# Fitting an antibody to the strands and loops of a DUF469 protein

Glycine and alanine give a binder little side chain to grip. On this target, a DUF469 domain-containing protein from Gammaproteobacteria, a strand rich in both ran among greasy side chains and acidic groups, so an antibody Fv had to meet three kinds of chemistry at close quarters.

Target sequence: MSKPKSRRLQKKLYLGEFTEYGFMLSCSLGLESDQDFSKLLDQFISLIESRDLVMAGGGDKTQFEAFIWSAHRYGSATQEDIAVITAWFKALPSVDQLKVSELVDANYGVSF

Starting Fv: VH: EVQLVQSGAEVKKPGSSVKVSCKASGGIFRNLDISWVRQAPGQGLEWMGGISIMYDTTNYAQKFQGRVTITADESTSTAYMELSSLRSEDTAVYYCARVNKYPFYIQSWGQGTLVTVSS VL: NFMLTQPHSVSESPGKTVTISCTRSSGDIRMGPVYWYQQRPGSAPTTVIYRRGLRASGVPDRFSGSIDSSSNSASLTISGLKTEDEADYYCQSSDFFKKHIVFGGGTKLTVL

Predicted starting complex, target first:
């Protein structure tokens, strides 16, 4: 039976209680202009900032995809964050085929 | 902290290949993403490609597709970058780097390996 | 793929403030965080700024990062400039869909 890593080492490696969780989101968009996409992006950034979240993503007026995680070191996104953001996108008439992942390890949990 | 230690400087002739090693310590090797970045004398940083060791998947910059091969050996906790068909323009310092998956930034750098290609 | 464009060089006197720009050629600069690396001659680069303006461990608070969506650019600002700040500075972002790391061309900072 292998010995668990020390708490200090777990902290340095973002393991155990120091795991940082995030989630993926993707959708199709039916926006007519790049200006409309920019407005959507402004609103979404304001939403995730209000919840101390950050993102990395790609998109245009026809599609959007992002990984969303905590702005804080050793912080995590939560199920409530997923629920709020899911509801926000579902309320938009331009959004279709919305997919939102479960929480995943932001440091180790996804491939290149 | 993950530490990355690279193999020593190399002098190569045009048309040959070079294989640079990058030994990782202080972490769980299988969980790492390792990228290779080069820097020609007096020039900027240029990303060449990387490997996600857990999934054994590689991703290469278009410029190097077909000439670069990035691999990892879990038994020795070592990543490798092999560049073939060397030209004098490939003279550079080659860095390995540990990349955080999200948000794709470099957390630690190897010390660099000078590869000189001369006829 | 997009490009990140930096000025080739900037210079300023000790004690003053310098700003290094990083302009994204296509796609919205806000689609991913912009990172900043410092490289002194003969050394490997080191991280200065990660996330939206968070400094790496040991980086003085006179270093800060910002985003300007109207010019589609990021900036590194160094206040209270010191001679040890003389180095090359690189911005970096990523192409989310291609999973490619993209560096700016680098800026040589001279402290006169």
């Amino acid at each position: 039976m292998s010995k668990p890593k020390s708490r200090r080492l777990q902290k340095k490696l973002y393991l155990g209680e120091f795991t940082e969780y995030g989630f993926m989101l993707s959708c199709s968009l039916g926006l007519e202009s790049d200006q409309d996409f920019s407005k959507l992006l402004d609103q979404f950034i304001s939403l995730i900032e209000s919840r101390d979240l950050v993102m990395a993503g790609g998109g245009d007026k026809t599609q959007f995809e992002a990984f969303i995680w905590s702005a804080h070191r050793y912080g995590s996104a939560t199920q409530e964050d997923i629920a709020v953001i899911t509801a926000w996108f579902k309320a938009l008439p331009s959004v279709d085929q919305l997919k939102v992942s479960e929480l995943v390890d932001a440091n180790y949990g996804v491939s290149f | 902290e993950v530490q990355l230690v690279q193999s020593g400087a190399e002098v190569k002739k045009p048309g040959s290949s070079v294989k640079v090693s990058c030994k990782a310590s202080g972490g769980i090797f299988r969980n790492l993403d390792i990228s290779w970045v080069r820097q020609a004398p007096g020039q900027g940083l240029e990303w060449m490609g990387g490997i996600s060791i857990m999934y054994d998947t590689t991703n290469y910059a278009q410029k190097f597709q077909g000439r670069v091969t990035i691999t990892a050996d879990e038994s020795t906790s070592t990543a490798y970058m092999e560049l073939s068909s060397l030209r004098s323009e490939d003279t550079a310092v080659y860095y390995c780097a540990r990349v955080n998956k999200y948000p794709f930034y470099i957390q630690s750098w190897g010390q660099g390996t000078l590869v000189t290609v001369s006829s | 793929n997009f490009m990140l464009t930096q000025p080739h060089s900037v210079s300023e006197s000790p004690g003053k403030t310098v700003t290094i720009s990083c302009t994204r050629s296509s796609g919205d600069i806000r689609m991913g965080p912009v990172y900043w690396y410092q490289q002194r001659p003969g050394s490997a680069p080191t991280t200065v700024i990660y996330r939206r303006g968070l400094r790496a461990s040991g980086v003085p608070d006179r270093f800060s990062g910002s985003i300007d969506s109207s010019s589609n650019s990021a900036s590194l600002t160094i206040s209270g400039l010191k001679t040890e700040d003389e180095a090359d500075y690189y911005c970096q972002s990523s192409d989310f869909f291609k999973k490619h790391i993209v560096f700016g061309g680098g800026t040589k900072l001279t402290v006169l």

All structures here were predicted, and every binding verdict was computed from them rather than measured. HC and LC mark the binder's heavy and light chains, each numbered sequentially. Each candidate was compared with the parent, the best design up to that point.

## The HC rim and CDR-L1

The first candidate made the swap HC G27F in CDR-H1, where glycine had no stable contact with the target. Carrying G27F, the binder was predicted to be about as strong as the parent. The new ring lay against target Leu15 and Tyr108, but that extra surface apparently added little.

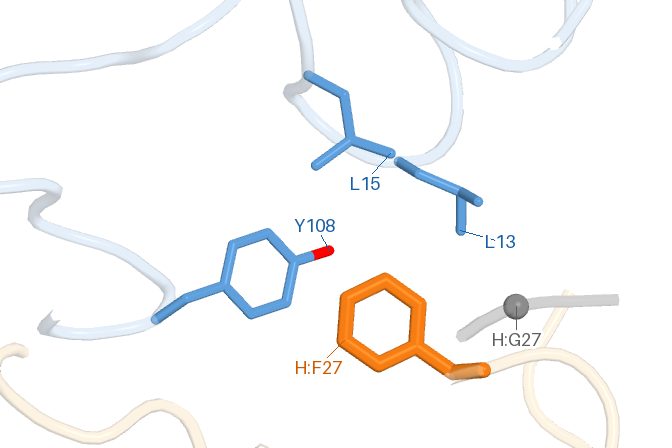
HC G27F, with the old residue in gray, the new one in orange, and target Leu13, Leu15 and Tyr108 in blue. These views use one predicted model apiece and draw its polar contacts as dashes; the text goes by what most predictions agree on, which may be fewer bonds.

LC D28S shortened a CDR-L1 aspartate that rested on target Leu41. The modeled complex suggested that the swap did not appreciably change binding. Serine only grazed the leucine, so the original contact was probably worth little.

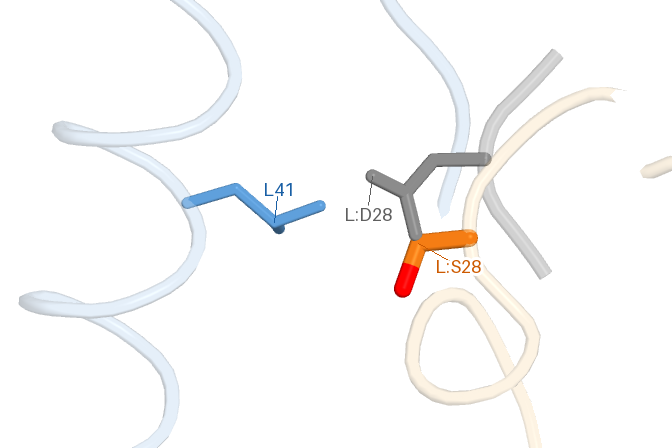
LC D28S beside target Leu41.

In CDR-H2, HC T57L replaced a threonine that brushed target Ser111. Following the swap, the complex showed essentially unchanged predicted binding. Leucine found no lasting partner, which presumably left its greasy side chain unused.

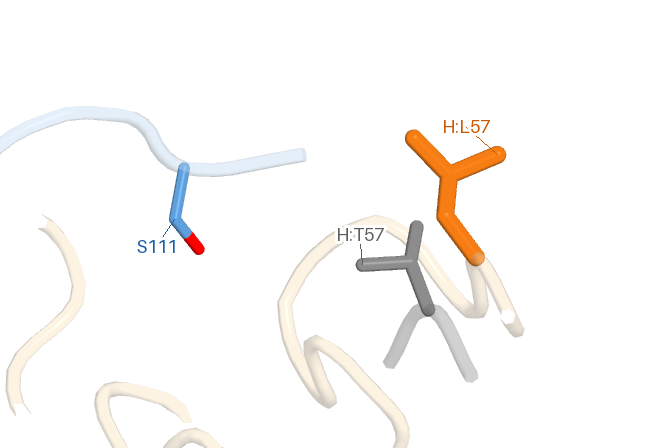
HC T57L with target Ser111.

LC G32Q added a side chain to a CDR-L1 glycine that skimmed target Met55 and Ala56. Basically, the swap pushed predicted binding upward, and this candidate became the parent. Glutamine lay against Ala56 and hydrogen-bonded to the backbone of target Gly57, while the HC gained contacts with target Asn107 and Val110. Glycine leaves a strand's backbone accessible, which may explain why an amide suited this spot.

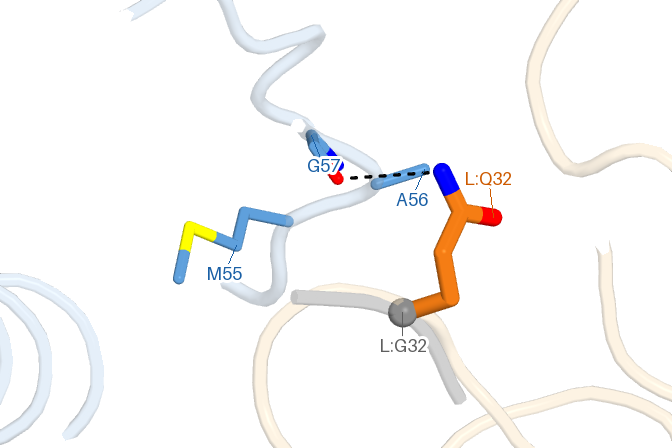
LC G32Q alongside target Met55, Ala56 and Gly57.

LC D28K reversed the charge of the aspartate next to target Leu41. The model said the interface stayed about as strong as the parent's. Lysine touched target Ser38 as well as Leu41. With acidic, neutral and basic residues faring alike, charge seemed unimportant here.

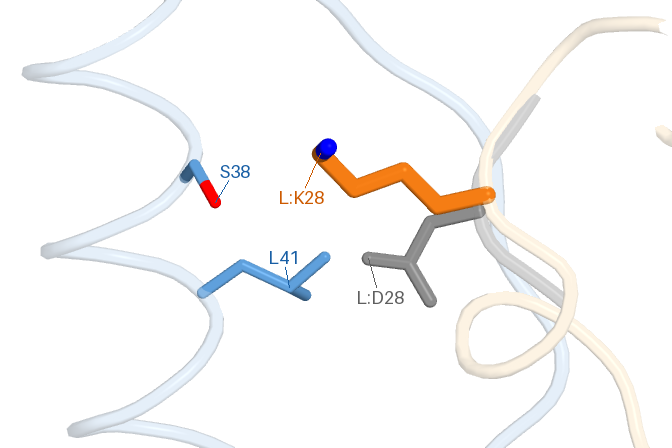
LC D28K near target Ser38 and Leu41.

## The aromatic patch and the target's tail

HC P103T exchanged a CDR-H3 proline that sat against target Trp69. After the swap, the binder showed a computed gain in affinity, and threonine was carried forward. It touched both Phe67 and Trp69 of the target, although HC Lys101 lost its hold on the target's C-terminal tail. Releasing proline's backbone constraint may have let the loop settle across both rings.

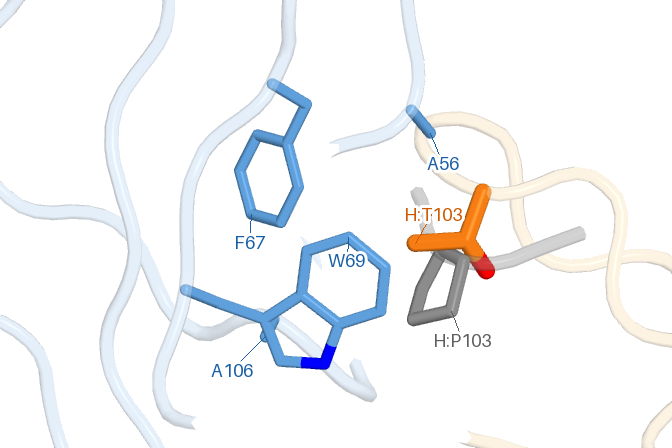
HC P103T with target Ala56, Phe67, Trp69 and Ala106.

HC M54I altered a CDR-H2 methionine in glancing contact with target Val110. With isoleucine, the binder was expected to be much the same as the parent. The branched residue made no consistent contact, and new ones elsewhere, including HC Ile28 and Leu32 against target Tyr108, brought no evident benefit.

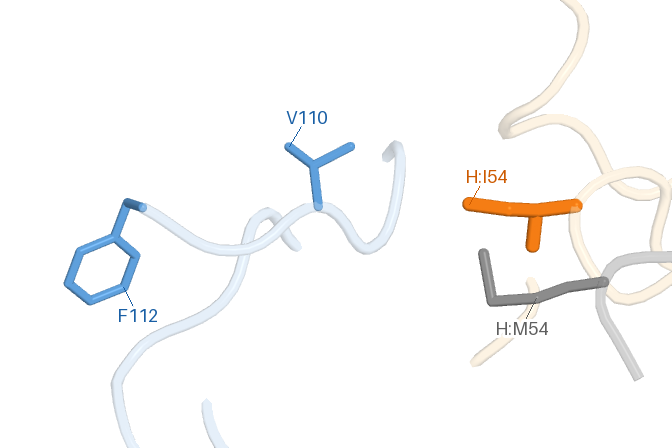
HC M54I with target Val110 and Phe112.

HC Y102F removed the hydroxyl from a CDR-H3 tyrosine lying among target Met24, Phe67, Val104 and Gly109. The modeled complex indicated no real change in binding. Phenylalanine kept those neighbors and added target Ala106, Val110 and Ser111, suggesting that the ring could serve without its hydroxyl.

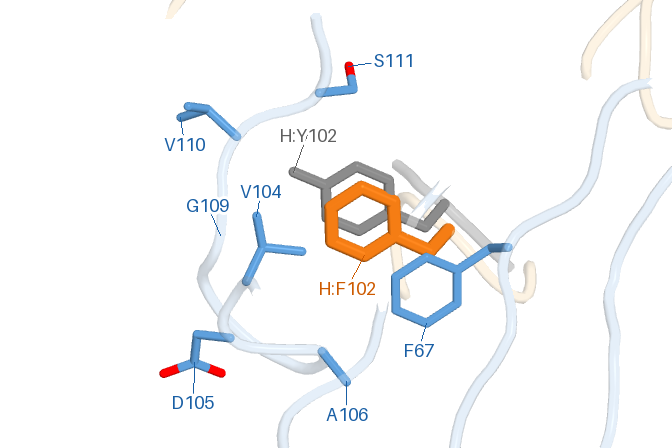
HC Y102F among target Phe67, Val104, Ala106, Gly109, Val110 and Ser111.

## The acidic helix and the third CDRs

LC R30F replaced a CDR-L1 arginine that formed a salt bridge with Asp42 and leaned on Ile45, both in a target helix. Following this swap, predicted binding was severely impaired. Phenylalanine touched target Ile45, Glu49 and Met55. The likely trouble was that it gave up the salt bridge and offered no polar group to either acid in return.

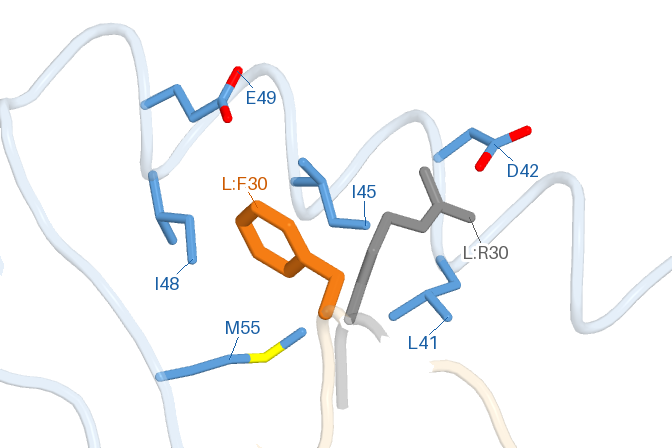
LC R30F with target Asp42, Ile45, Glu49 and Met55.

The next candidate combined HC K101P in CDR-H3 with LC S94A in CDR-L3. Neither old residue had a persistent target contact in the parent. Together they pushed computed binding upward, and both were kept. Proline met target Ser111, HC Tyr55 gained a hydrogen bond to that serine's backbone, and HC Asn31 reached target Val110. The alanine remained out of contact. Proline may have steadied the loop, but neither swap was tested alone, so the credit could not be assigned.

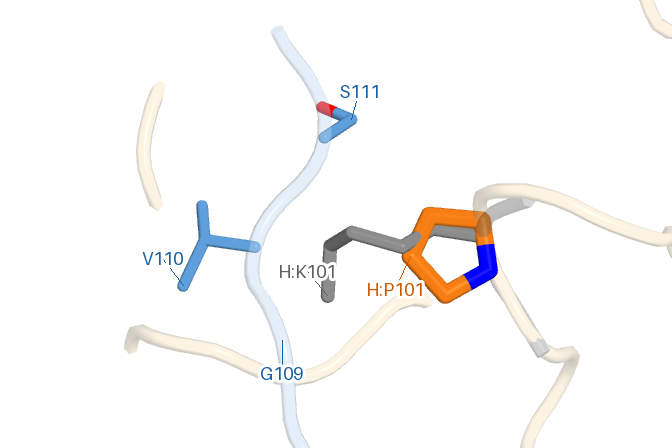
HC K101P beside target Gly109, Val110 and Ser111.

LC R52G removed a CDR-L2 arginine that formed a salt bridge with target Glu49 and lay against Val54. According to the model, the interface kept roughly its full strength. Glycine replaced neither contact, so this ion pair may have gained little over being solvated by water. The parent retained its arginine.

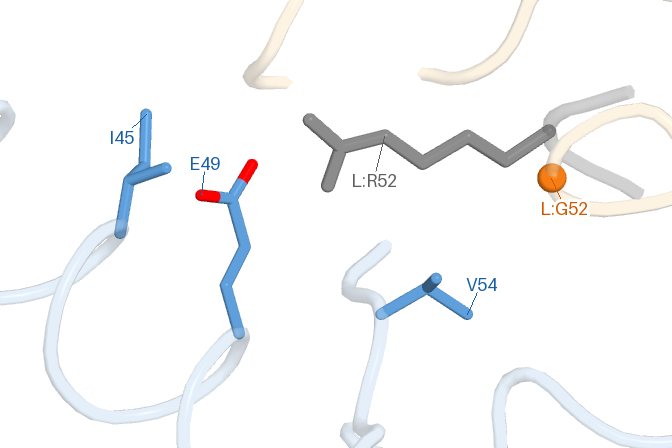
LC R52G with target Ile45, Glu49 and Val54.

## The glycine-rich strand and its surroundings

LC M31D and LC A56N came together. In CDR-L1, Met31 had nestled among target Phe37, Leu41, Phe64 and the run from Gly57 to Gly59; in CDR-L2, Ala56 had just reached target Arg73. After the two swaps, the binder showed a large loss in predicted affinity.

Aspartate preserved a backbone hydrogen bond to Gly57 but lost the hydrophobic side-chain contacts, while asparagine still only skimmed Arg73. Some HC contacts with the tail also disappeared. A charge in a greasy pocket was the likeliest cause, though the pairing left that unproven.

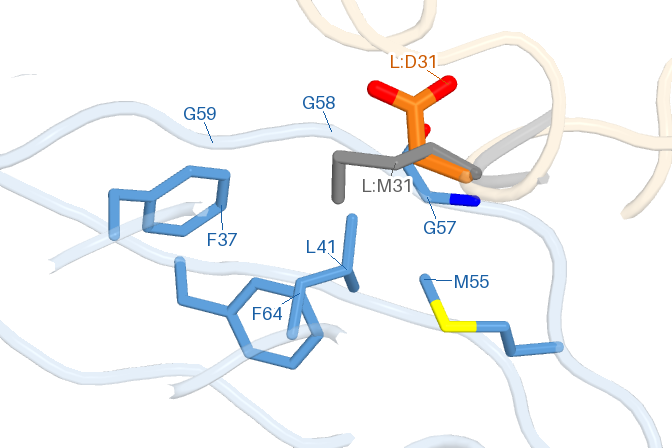
LC M31D with target Phe37, Leu41, Gly57, Gly58 and Phe64.

LC R30Y returned to the arginine that engaged target Asp42 and Ile45. Carrying tyrosine, the binder was predicted to be about level with the parent, which stayed in place. The ring touched target Ile45 and Met55, as phenylalanine had, but also hydrogen-bonded to Glu49. Since the two aromatics differ only by a hydroxyl, this position probably needed a polar link to one of the helix's acids.

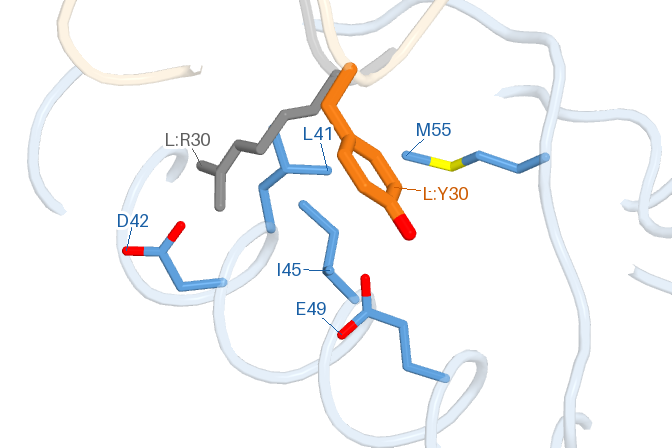
LC R30Y with target Asp42, Ile45, Glu49 and Met55.

Another candidate paired HC Y55M with LC P33L. The CDR-H2 tyrosine had touched target Val110 and bonded to the Ser111 backbone, and the CDR-L1 proline had rested on target Met55 and Ala56. The modeled complex suggested that the pair loosened binding. The new methionine had no regular partner, leucine contacted target Trp69 instead, and HC Pro101 and Tyr102 lost tail contacts. Disruption at the tail, the strand or both could have been responsible.

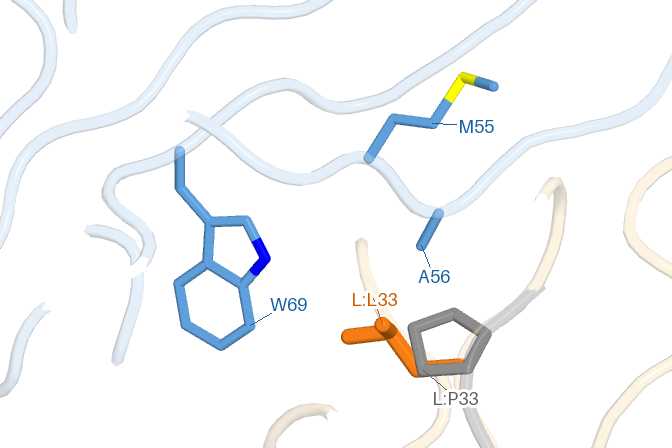
LC P33L near target Met55, Ala56 and Trp69.

HC N100G took away a CDR-H3 asparagine that hydrogen-bonded to the backbone of target Ala106. Following the swap, computed binding was about the same. Glycine made no stable contact, but HC Ile28 reached target Leu15 and Tyr108 amid other shifts. Either the bond was dispensable or the rearrangement compensated.

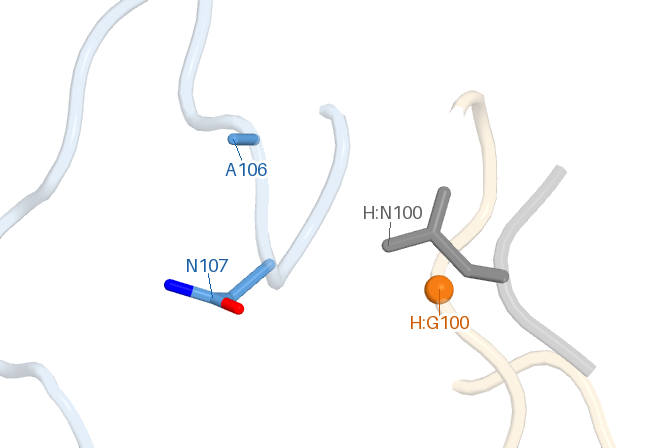
HC N100G with target Ala106 and Asn107.

LC M31S changed only the methionine lodged among target Phe37, Leu41 and Phe64. In short, it pushed predicted binding downward. Serine held the backbone hydrogen bond with target Gly57 but none of the packing. Because a small neutral residue also fell short, methionine's value probably lay in filling the hydrophobic pocket.

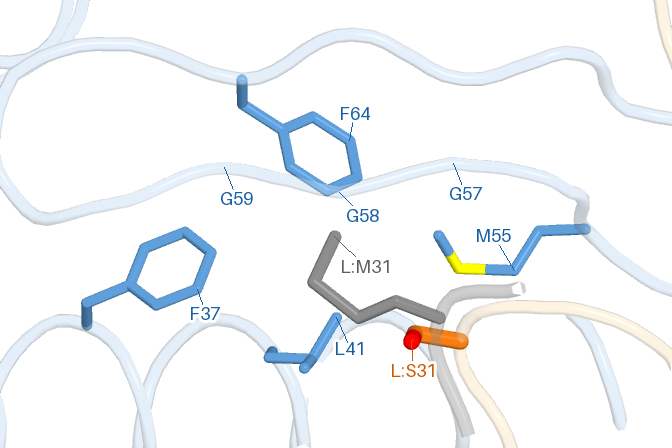
LC M31S with target Phe37, Leu41, Gly57 and Phe64.

HC P101T replaced the CDR-H3 proline resting against target Ser111. The model said this left the interface about as strong as before. Threonine touched target Val110 as well as Ser111, implying that proline's rigidity was not essential. The parent stood.

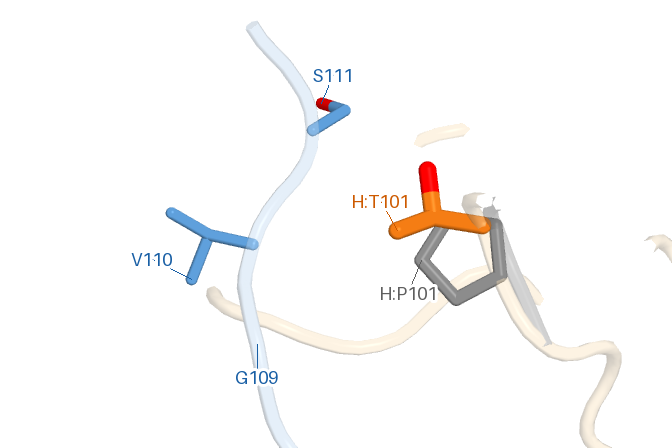
HC P101T beside target Gly109, Val110 and Ser111.

## The whole interface

The best design carried LC G32Q, HC P103T, HC K101P and LC S94A, and its predicted binding was far better than that of the starting Fv.

Final Fv: VH: EVQLVQSGAEVKKPGSSVKVSCKASGGIFRNLDISWVRQAPGQGLEWMGGISIMYDTTNYAQKFQGRVTITADESTSTAYMELSSLRSEDTAVYYCARVNPYTFYIQSWGQGTLVTVSS VL: NFMLTQPHSVSESPGKTVTISCTRSSGDIRMQPVYWYQQRPGSAPTTVIYRRGLRASGVPDRFSGSIDSSSNSASLTISGLKTEDEADYYCQSADFFKKHIVFGGGTKLTVL

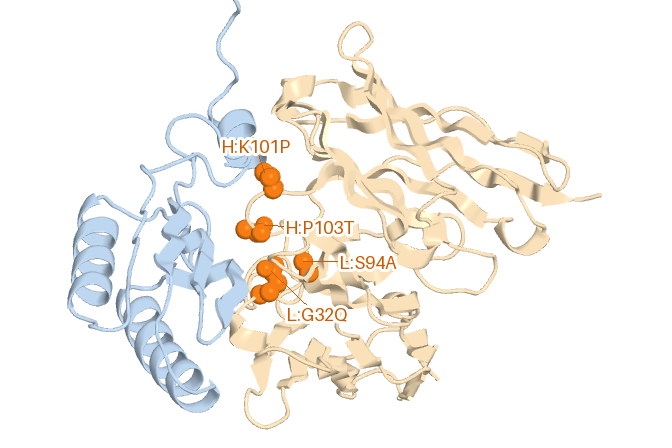
The final complex, with the target in pale blue, the binder in pale orange and side chains that differ from the start as orange spheres.

On the LC side, the predictions favored a long hydrophobic residue, here methionine, at position 31 to fill the space among target Phe37, Leu41 and Phe64. They preferred glutamine to glycine at LC 32, beside the glycine-rich strand, although its backbone bond was not evident in the final complex. LC 30 did best with a side chain able to cover target Ile45 and bond to a nearby acid, as arginine and tyrosine did. LC Phe96 and Phe97 also covered the strands but were never varied.

On the HC side, the models favored threonine over proline at 103, against target Phe67 and Trp69, and accepted either aromatic tried at 102 and proline or threonine at 101. HC Tyr55 and LC Pro33 looked worth keeping, though they were only changed together. Extra hydrophobic bulk at the HC rim and altered charge at LC 28 or 52 made little difference. The swaps to avoid, by these predictions, were a small polar or acidic residue at LC 31 and a ring with no polar group at LC 30.